Student: The target is a PilZ domain-containing protein from Desulfobacteraceae, with this sequence: MELKEKTAAYTSAEFRLDSPGIFFQFKLRTMAEEPMFALVNKESKAMGSLTPGDLIPMIYHFGDKTIPAEQRITRIKSVRDGSRIGYEDYYIVALEINENLYERPIKEAQ

The starting minibinder is: QPPRLKVEIMDPNEIEVEPLEPLTRRQQELLSRFMNIVRQKMEREKKLVTPEEFLRMFAEYMKENQ

Computed backbone of the complex, before any changes:
């Protein structure tokens, strides 16, 4: 399965905060201009950590539960108001898997 | 005995779970998998799962997978 087809098969992304230790799981969506995004409630605690430009490890889940979830380094591409597409209480958080960092060698963060 | 969790599921786009005590590595993995199961269930049935239902179902899930 090509990487592009595999990324289209992800159904949710999981993000973990370190302090406090919180698990967030978001449904993944697609639209014409944004191949992978999540609708995140504007009051979600996750919004304090979803900053455009940042690289965050996320765990991606498949619809087929027999396929193991995958950790991918993810760039927060943009955060936009969801009201334009009828989701007034949400941000559109666009995500981009960073292919250059997909299976990063052991290296400390800079 | 399942760990104590604080769960928020106010809409079908996001599940938030705060463990109230440290989780073992196995517990973290089971929670991650279970959150995906619940999210898919909510999509399929077009119906929210309450935090209380989440906790009850998770307790059963852990019994079956420990």
């Amino acid at each position: 399965m090509e990487l592009k087809e595999k990324t289209a098969a992800y159904t949710s992304a999981e993000f973990r905060l370190d302090s406090p230790g919180i698990f967030f799981q978001f449904k993944l969506r697609t639209m014409a201009e944004e191949p992978m995004f999540a609708l995140v409630n504007k009051e979600s605690k996750a919004m304090g950590s979803l900053t455009p430009g940042d690289l965050i490890p996320m765990i991606y889940h498949f619809g087929d539960k027999t396929i193991p979830a995958e950790q991918r380094i993810t760039r927060i591409k943009s955060v936009r108001d969801g009201s334009r597409i009828g989701y007034e209480d949400y941000y559109i958080v666009a995500l981009e898997i960073n292919e250059n960092l997909y299976e990063r060698p052991i290296k400390e963060a800079q | 005995q399942p760990p104590r969790l604080k769960v928020e599921i106010m809409d079908p786009n996001e599940i938030e779970v705060e463990p109230l005590e440290p989780l073992t590595r196995r517990q973290q993995e089971l929670l991650s998998r279970f959150m995906n199961i619940v999210r898919q269930k909510m999509e399929r049935e077009k119906k929210l799962v309450t935090p209380e239902e989440f906790l009850r179902m998770f307790a059963e899930y852990m019994k079956e997978n420990q």

Tutor: However plausible they seem, the structures and binding effects we discuss are all predicted, not measured.

Student: What happens with aspartate in place of the binder's Glu16?

Tutor: Predicted binding is essentially unchanged. Glu16, on the binder's second strand, rests against the target's Ile22 and Phe24 and forms a salt bridge with its Lys45. The shorter aspartate keeps only the Phe24 contact, which suggests that the salt bridge brings little net benefit. The starting design remains the template, meaning the best design so far, on which each candidate is built.

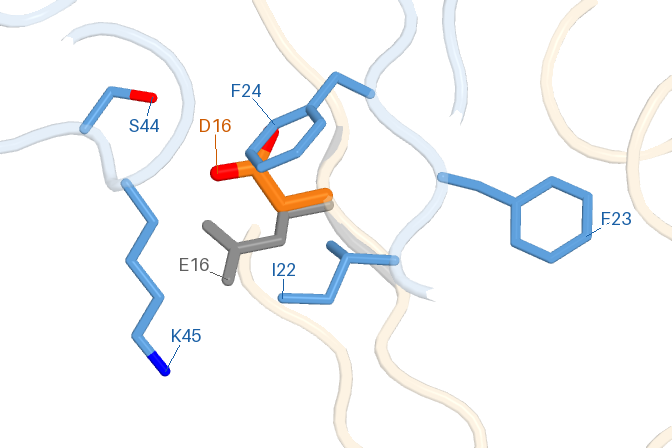
Aspartate in place of Glu16, with the old side chain gray, the new one orange, and target Ile22, Phe24 and Lys45 among the residues in blue. These views use one predicted model apiece and draw its polar contacts as dashes; only those that persist from model to model count as bonds in the text.

Student: And valine in place of Glu8?

Tutor: The modelled interface improves, and this candidate becomes the template. Neither residue at this position on the binder's first strand touches the target consistently, so contacts don't explain the gain. Valine generally favors strands and may steady the binder's fold.

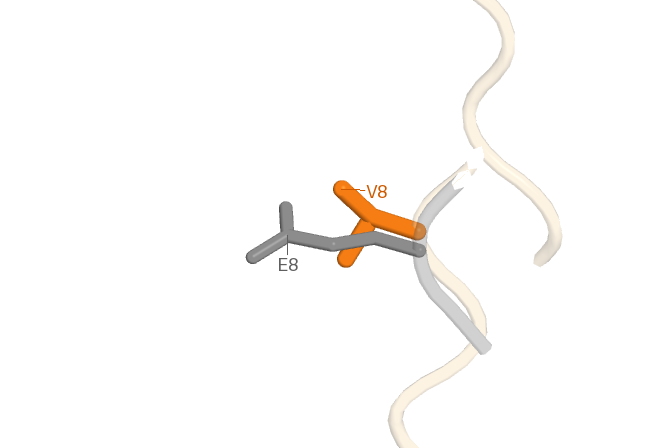
Valine in place of Glu8, with no target residue near enough to show.

Student: What about isoleucine in place of Gln28?

Tutor: It performs about the same in silico, so the template stays. Gln28, on the binder's first helix, hydrogen-bonds to target Arg16 and lies against target Phe23. Isoleucine keeps the ring contact but cannot make the hydrogen bond, which appears dispensable.

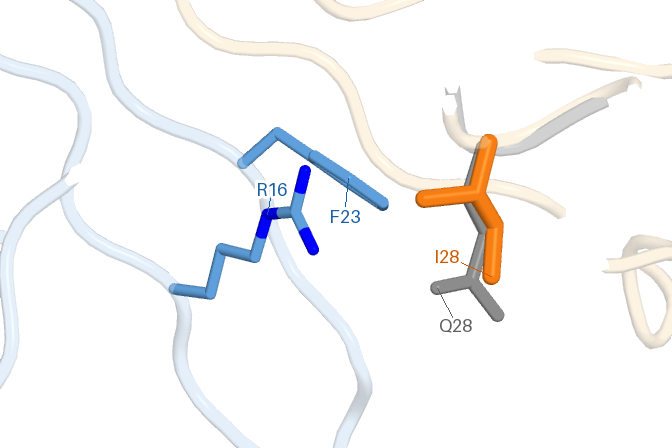
Isoleucine in place of Gln28, beside target Arg16 and Phe23.

Student: How does asparagine in place of Ser32 fare?

Tutor: The modelled interaction gets much weaker, and serine is retained. From the first helix, Ser32 hydrogen-bonds to the target's Glu14 and Arg16 and has a backbone-mediated bond with its Gln25. Asparagine merely touches target Glu14, and binder Gln28 also loses its bond to Arg16. Although still polar, the larger side chain probably cannot fit the geometry that suits a small hydroxyl.

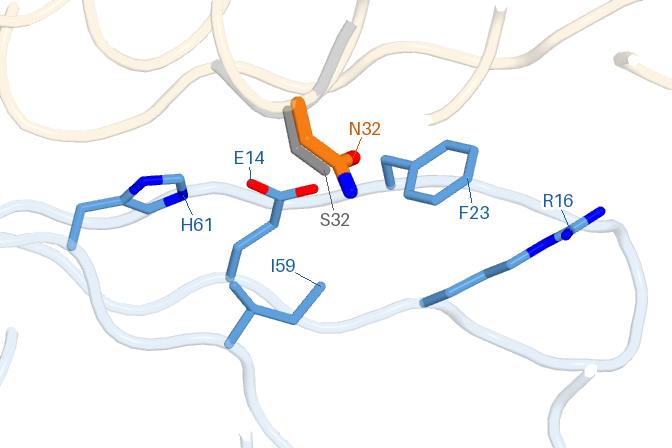
Asparagine in place of Ser32, among target Glu14, Arg16, Phe23 and His61.

Student: What does tyrosine in place of Ile15 do?

Tutor: It is predicted to impair binding and is not kept. This second-strand position preserves its backbone pairing with target Gln25, but contacts vanish elsewhere: binder Glu14 with target Ser44, binder Ser32 with target Gln25, and binder Met35 with target Phe24. The bulky ring may shift how both strand and helix sit.

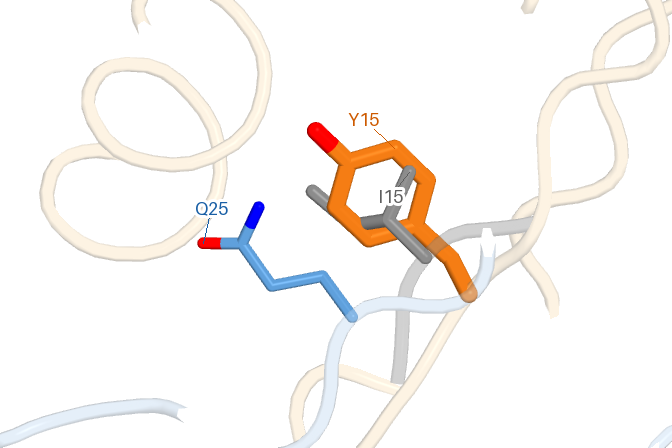
Tyrosine in place of Ile15, next to target Gln25.

Student: And tyrosine in place of Glu18?

Tutor: This candidate underperforms in silico, leaving the template as it is. Either side chain reaches target Ile22 from the second strand. However, binder Glu16 loses touch with Ile22, and binder Met35 with target Phe24. That lost packing may outweigh the apparent gains: new hydrogen bonds to target Asn41 and Ser44, and binder Lys6 no longer sitting near the like-charged target Lys45.

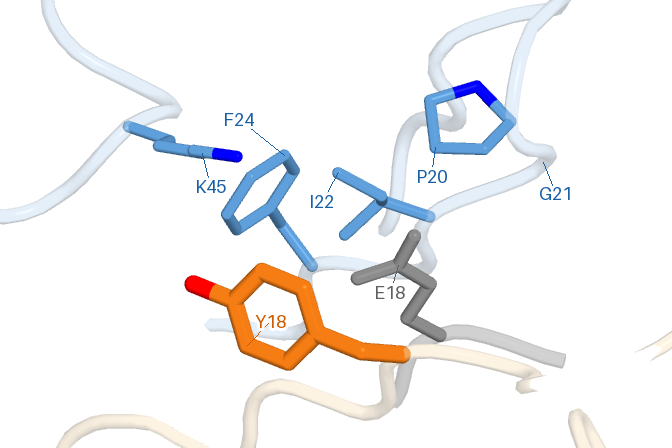
Tyrosine in place of Glu18, near target Pro20, Gly21, Ile22 and Phe24.

Student: What about alanine in place of Glu16?

Tutor: Predicted binding is improved, so Ala16 joins Val8 in the template. Alanine keeps the contact with target Phe24 while giving up those with Ile22 and Lys45, and binder Asn13 now meets target Leu39. Aspartate sheds the same contacts without a gain, so the benefit plausibly comes from removing a charge beside the aromatic ring, where it would be partly deprived of water.

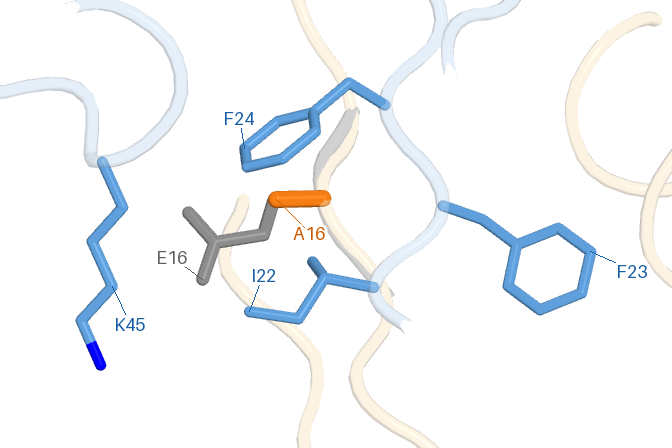
Alanine in place of Glu16, facing target Ile22, Phe23, Phe24 and Lys45.

Student: What follows from glutamine in place of Met10?

Tutor: The modelled interaction is about as strong as before, and methionine stays. On the first strand, Met10 leans on target Asn41, whereas glutamine hydrogen-bonds to it. One kind of contact seems to replace the other evenly.

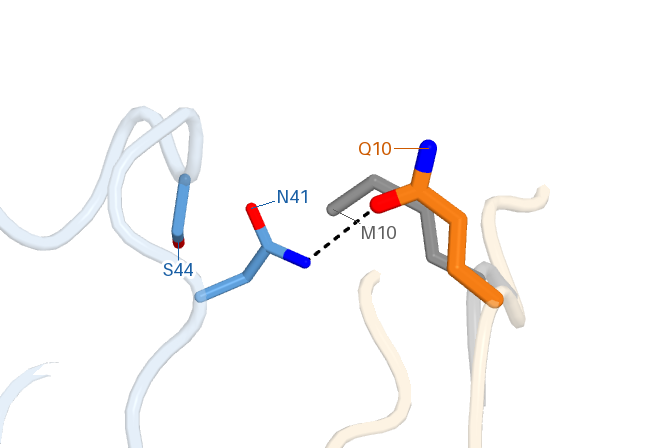
Glutamine in place of Met10, alongside target Asn41 and Ser44.

Student: And aspartate in place of the binder's Glu43?

Tutor: Predicted binding hardly moves, so the substitution is not adopted. Both acids touch target Lys27 from the first helix and form a salt bridge with it. The flexible lysine can presumably accommodate either length.

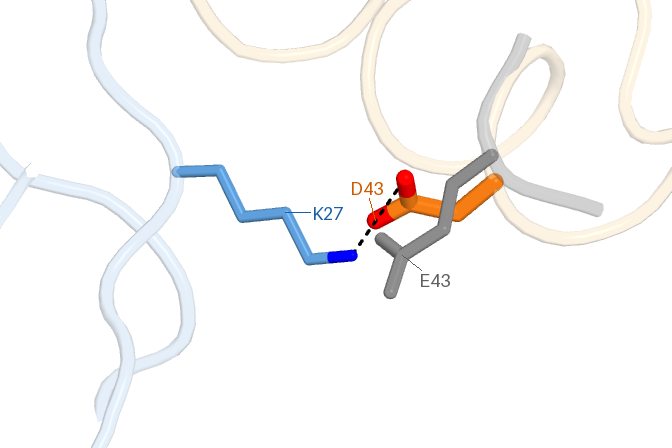
Aspartate in place of binder Glu43, opposite target Lys27.

Student: How does valine in place of Asn13 turn out?

Tutor: The modelled interface deteriorates sharply, and the template keeps asparagine. In the loop between the binder's strands, Asn13 pairs its backbone with target Lys27, hydrogen-bonds to target Arg29 and touches target Leu39. Valine preserves the pairing and the Leu39 contact but loses the Arg29 bond. It also settles against target Tyr90, while binder Asp11 loses both its hydrogen bond and its packing there. A new bond from binder Glu14 to the backbone of target Asn41 apparently cannot make up for this disrupted polar network.

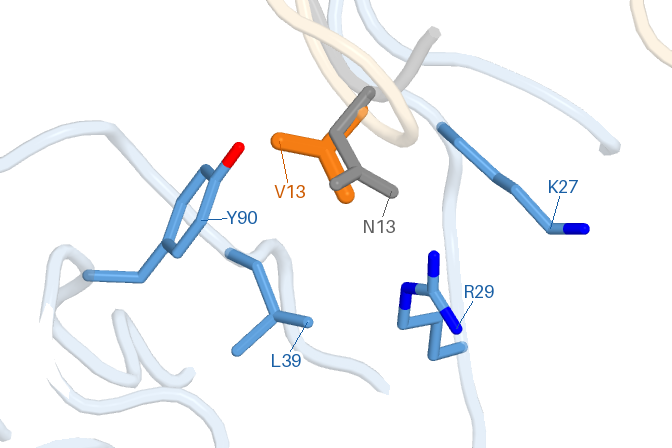
Valine in place of Asn13, among target Lys27, Arg29, Leu39 and Tyr90.

Student: What about lysine in place of Met10?

Tutor: It comes out level in silico and is not carried forward. Lysine trades methionine's contact with target Asn41 for a salt bridge with the target's Glu43. Charge pairs often gain little over interacting with water, which may be the case here.

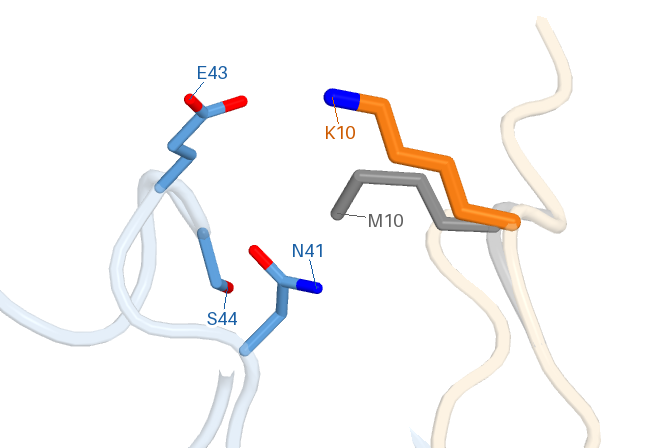
Lysine in place of Met10, near target Asn41, Glu43 and Ser44.

Student: And methionine in place of Gln28?

Tutor: Predicted binding is effectively unchanged, as is the template. Like isoleucine, methionine stays against target Phe23 and gives up the bond to target Arg16. Covering the ring is what all three residues share, and it may be all this position needs to do.

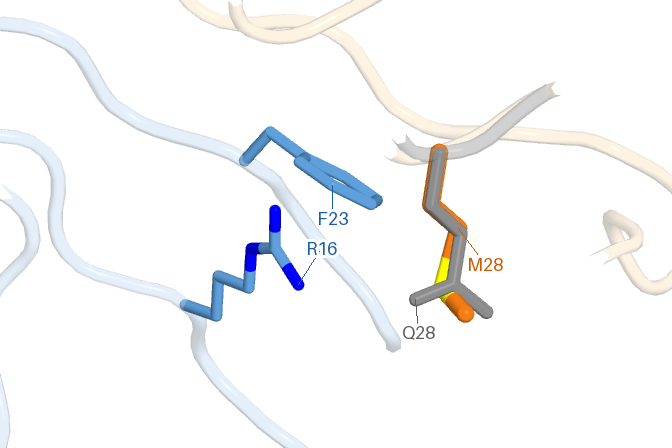
Methionine in place of Gln28, beside target Arg16 and Phe23.

Student: What happens with tryptophan in place of Leu31?

Tutor: Predicted binding is greatly reduced, so leucine stays. Leu31 sits on the first helix against target Phe23. With tryptophan, the binder cannot be placed reliably on the target, so its new contacts are unknown. A reasonable guess is that the large indole overcrowds this spot.

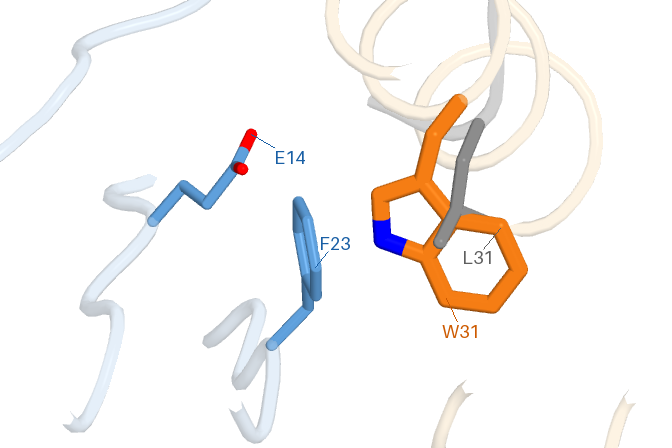
Tryptophan in place of Leu31, overlaid on the template's pose, with target Glu14 and Phe23.

Student: How about tyrosine in place of the binder's Glu43?

Tutor: The modelled interface holds about even, and glutamate remains. Tyrosine still lies along target Lys27, but without the salt bridge. Binder Arg39 now sits near that lysine's like charge, and binder Met35 parts from target Phe24. Since this costs little overall, the salt bridge looks nonessential.

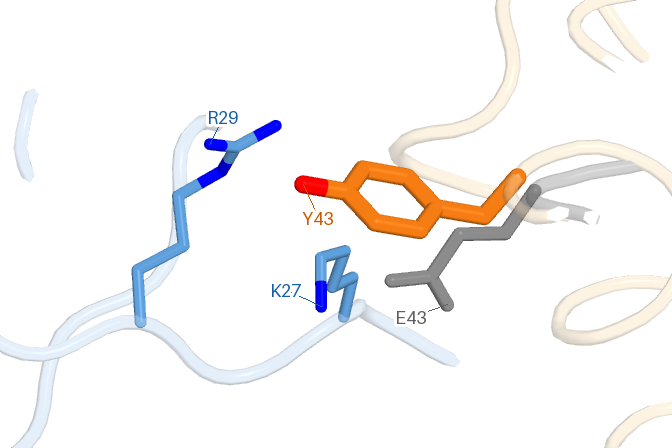
Tyrosine in place of binder Glu43, near target Lys27 and Arg29.

Student: And glutamine in place of Glu18?

Tutor: There is no appreciable change in predicted binding, so the template stands. The similarly sized amide touches target Ile22 just as the acid does, suggesting that negative charge is not required here.

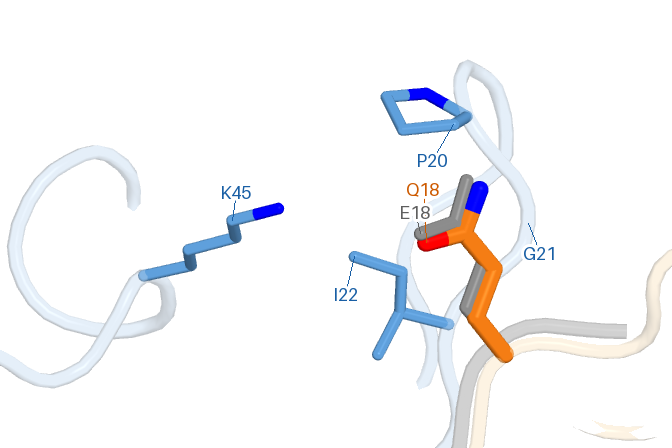
Glutamine in place of Glu18, by target Pro20, Gly21, Ile22 and Lys45.

Student: What does leucine in place of Arg39 do?

Tutor: It outperforms the template in silico and is carried forward with Val8 and Ala16. Arg39, on the first helix, hydrogen-bonds to target Thr11 and touches target Ser12 and Lys27. Leucine instead nestles against target Gln25 and Phe26. Farther away, binder Ile9 meets target Asn41 and Ser44 as binder Met10 leaves Asn41, binder Asn13 reaches target Tyr90, and binder Lys6 is no longer near target Lys45. A compact nonpolar side chain probably suits this strand surface better than a positive charge beside Lys27, though the distant shifts may contribute.

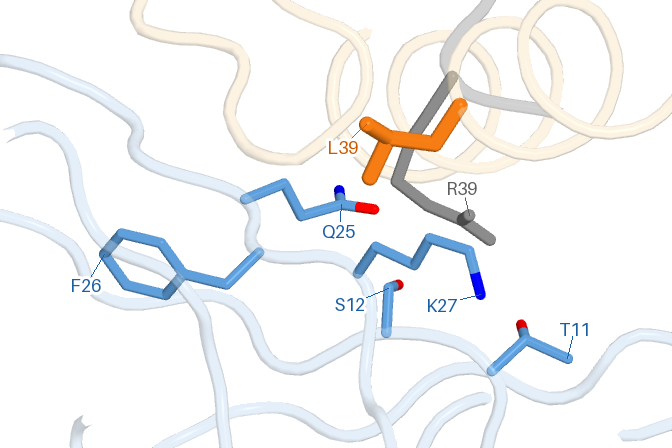
Leucine in place of Arg39, among target Thr11, Ser12, Gln25, Phe26 and Lys27.

Student: What about glutamate in place of Gln40?

Tutor: The modelled interaction is neither clearly stronger nor weaker, so glutamine stays. From the first helix, Gln40 only grazes target Thr11, Phe62 and Gly63. Glutamate adds a hydrogen bond to Thr11 and a salt bridge to target Lys65, while binder Asn36 switches a bond from the Phe62 backbone to Lys65. That exchange and the cost of dehydrating a charge may offset the additions.

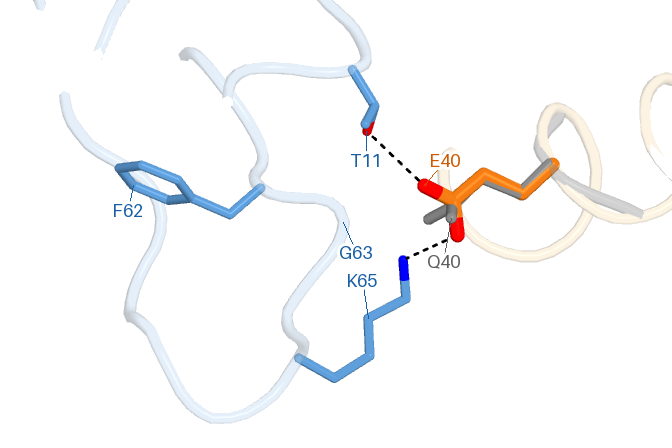
Glutamate in place of Gln40, near target Thr11, Phe62, Gly63 and Lys65.

Student: And valine in place of Glu18?

Tutor: It roughly matches the template in silico and does not replace it. Valine also contacts target Ile22. With glutamate, glutamine and valine all tolerated, tyrosine's poorer showing more likely reflects bulk than loss of charge.

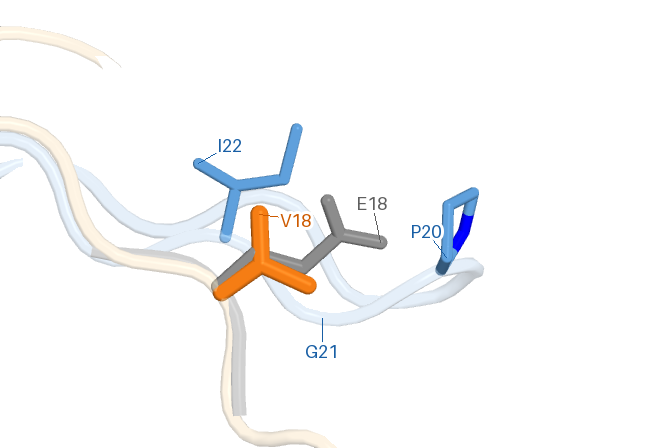
Valine in place of Glu18, next to target Pro20, Gly21 and Ile22.

Student: Which design is best overall?

Tutor: The one with valine in place of Glu8, alanine in place of Glu16 and leucine in place of Arg39. Its predicted binding is far better than the starting design's, and its interface is modelled with confidence. Its sequence is: QPPRLKVVIMDPNEIAVEPLEPLTRRQQELLSRFMNIVLQKMEREKKLVTPEEFLRMFAEYMKENQ

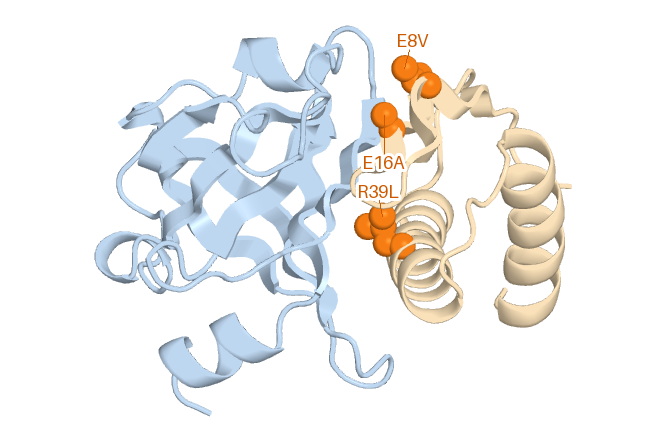
The whole final complex, with the target pale blue, the binder pale orange and the side chains that differ from the start as orange spheres.

Student: So what does this target want from a binder?

Tutor: The predictions favor a strand paired with the target's own, through backbone bonds from binder Asn13, Ile15 and Val17 to target Lys27, Gln25 and Phe23, respectively. Around that pairing they favor moderately sized, mostly nonpolar side chains. Binder Pro19, Leu23, Gln28, Leu31 and Met35 surround target Phe23, a small uncharged residue at binder position 16 meets target Phe24, and leucine at binder position 39 covers target Gln25 and Phe26.

They also favor precise polar groups at two sites: serine at binder position 32, for target Glu14 and Arg16, and asparagine at binder position 13, for target Arg29 and, together with binder Asp11, target Tyr90. Away from the interface, valine is preferred to glutamate at binder position 8.

Binder positions 10, 28, 40 and 43 tolerate the substitutions tried, and added salt bridges bring no clear predicted gain. What the predictions disfavor is disturbing those two polar sites or putting large aromatic rings at binder positions 15, 18 and especially 31.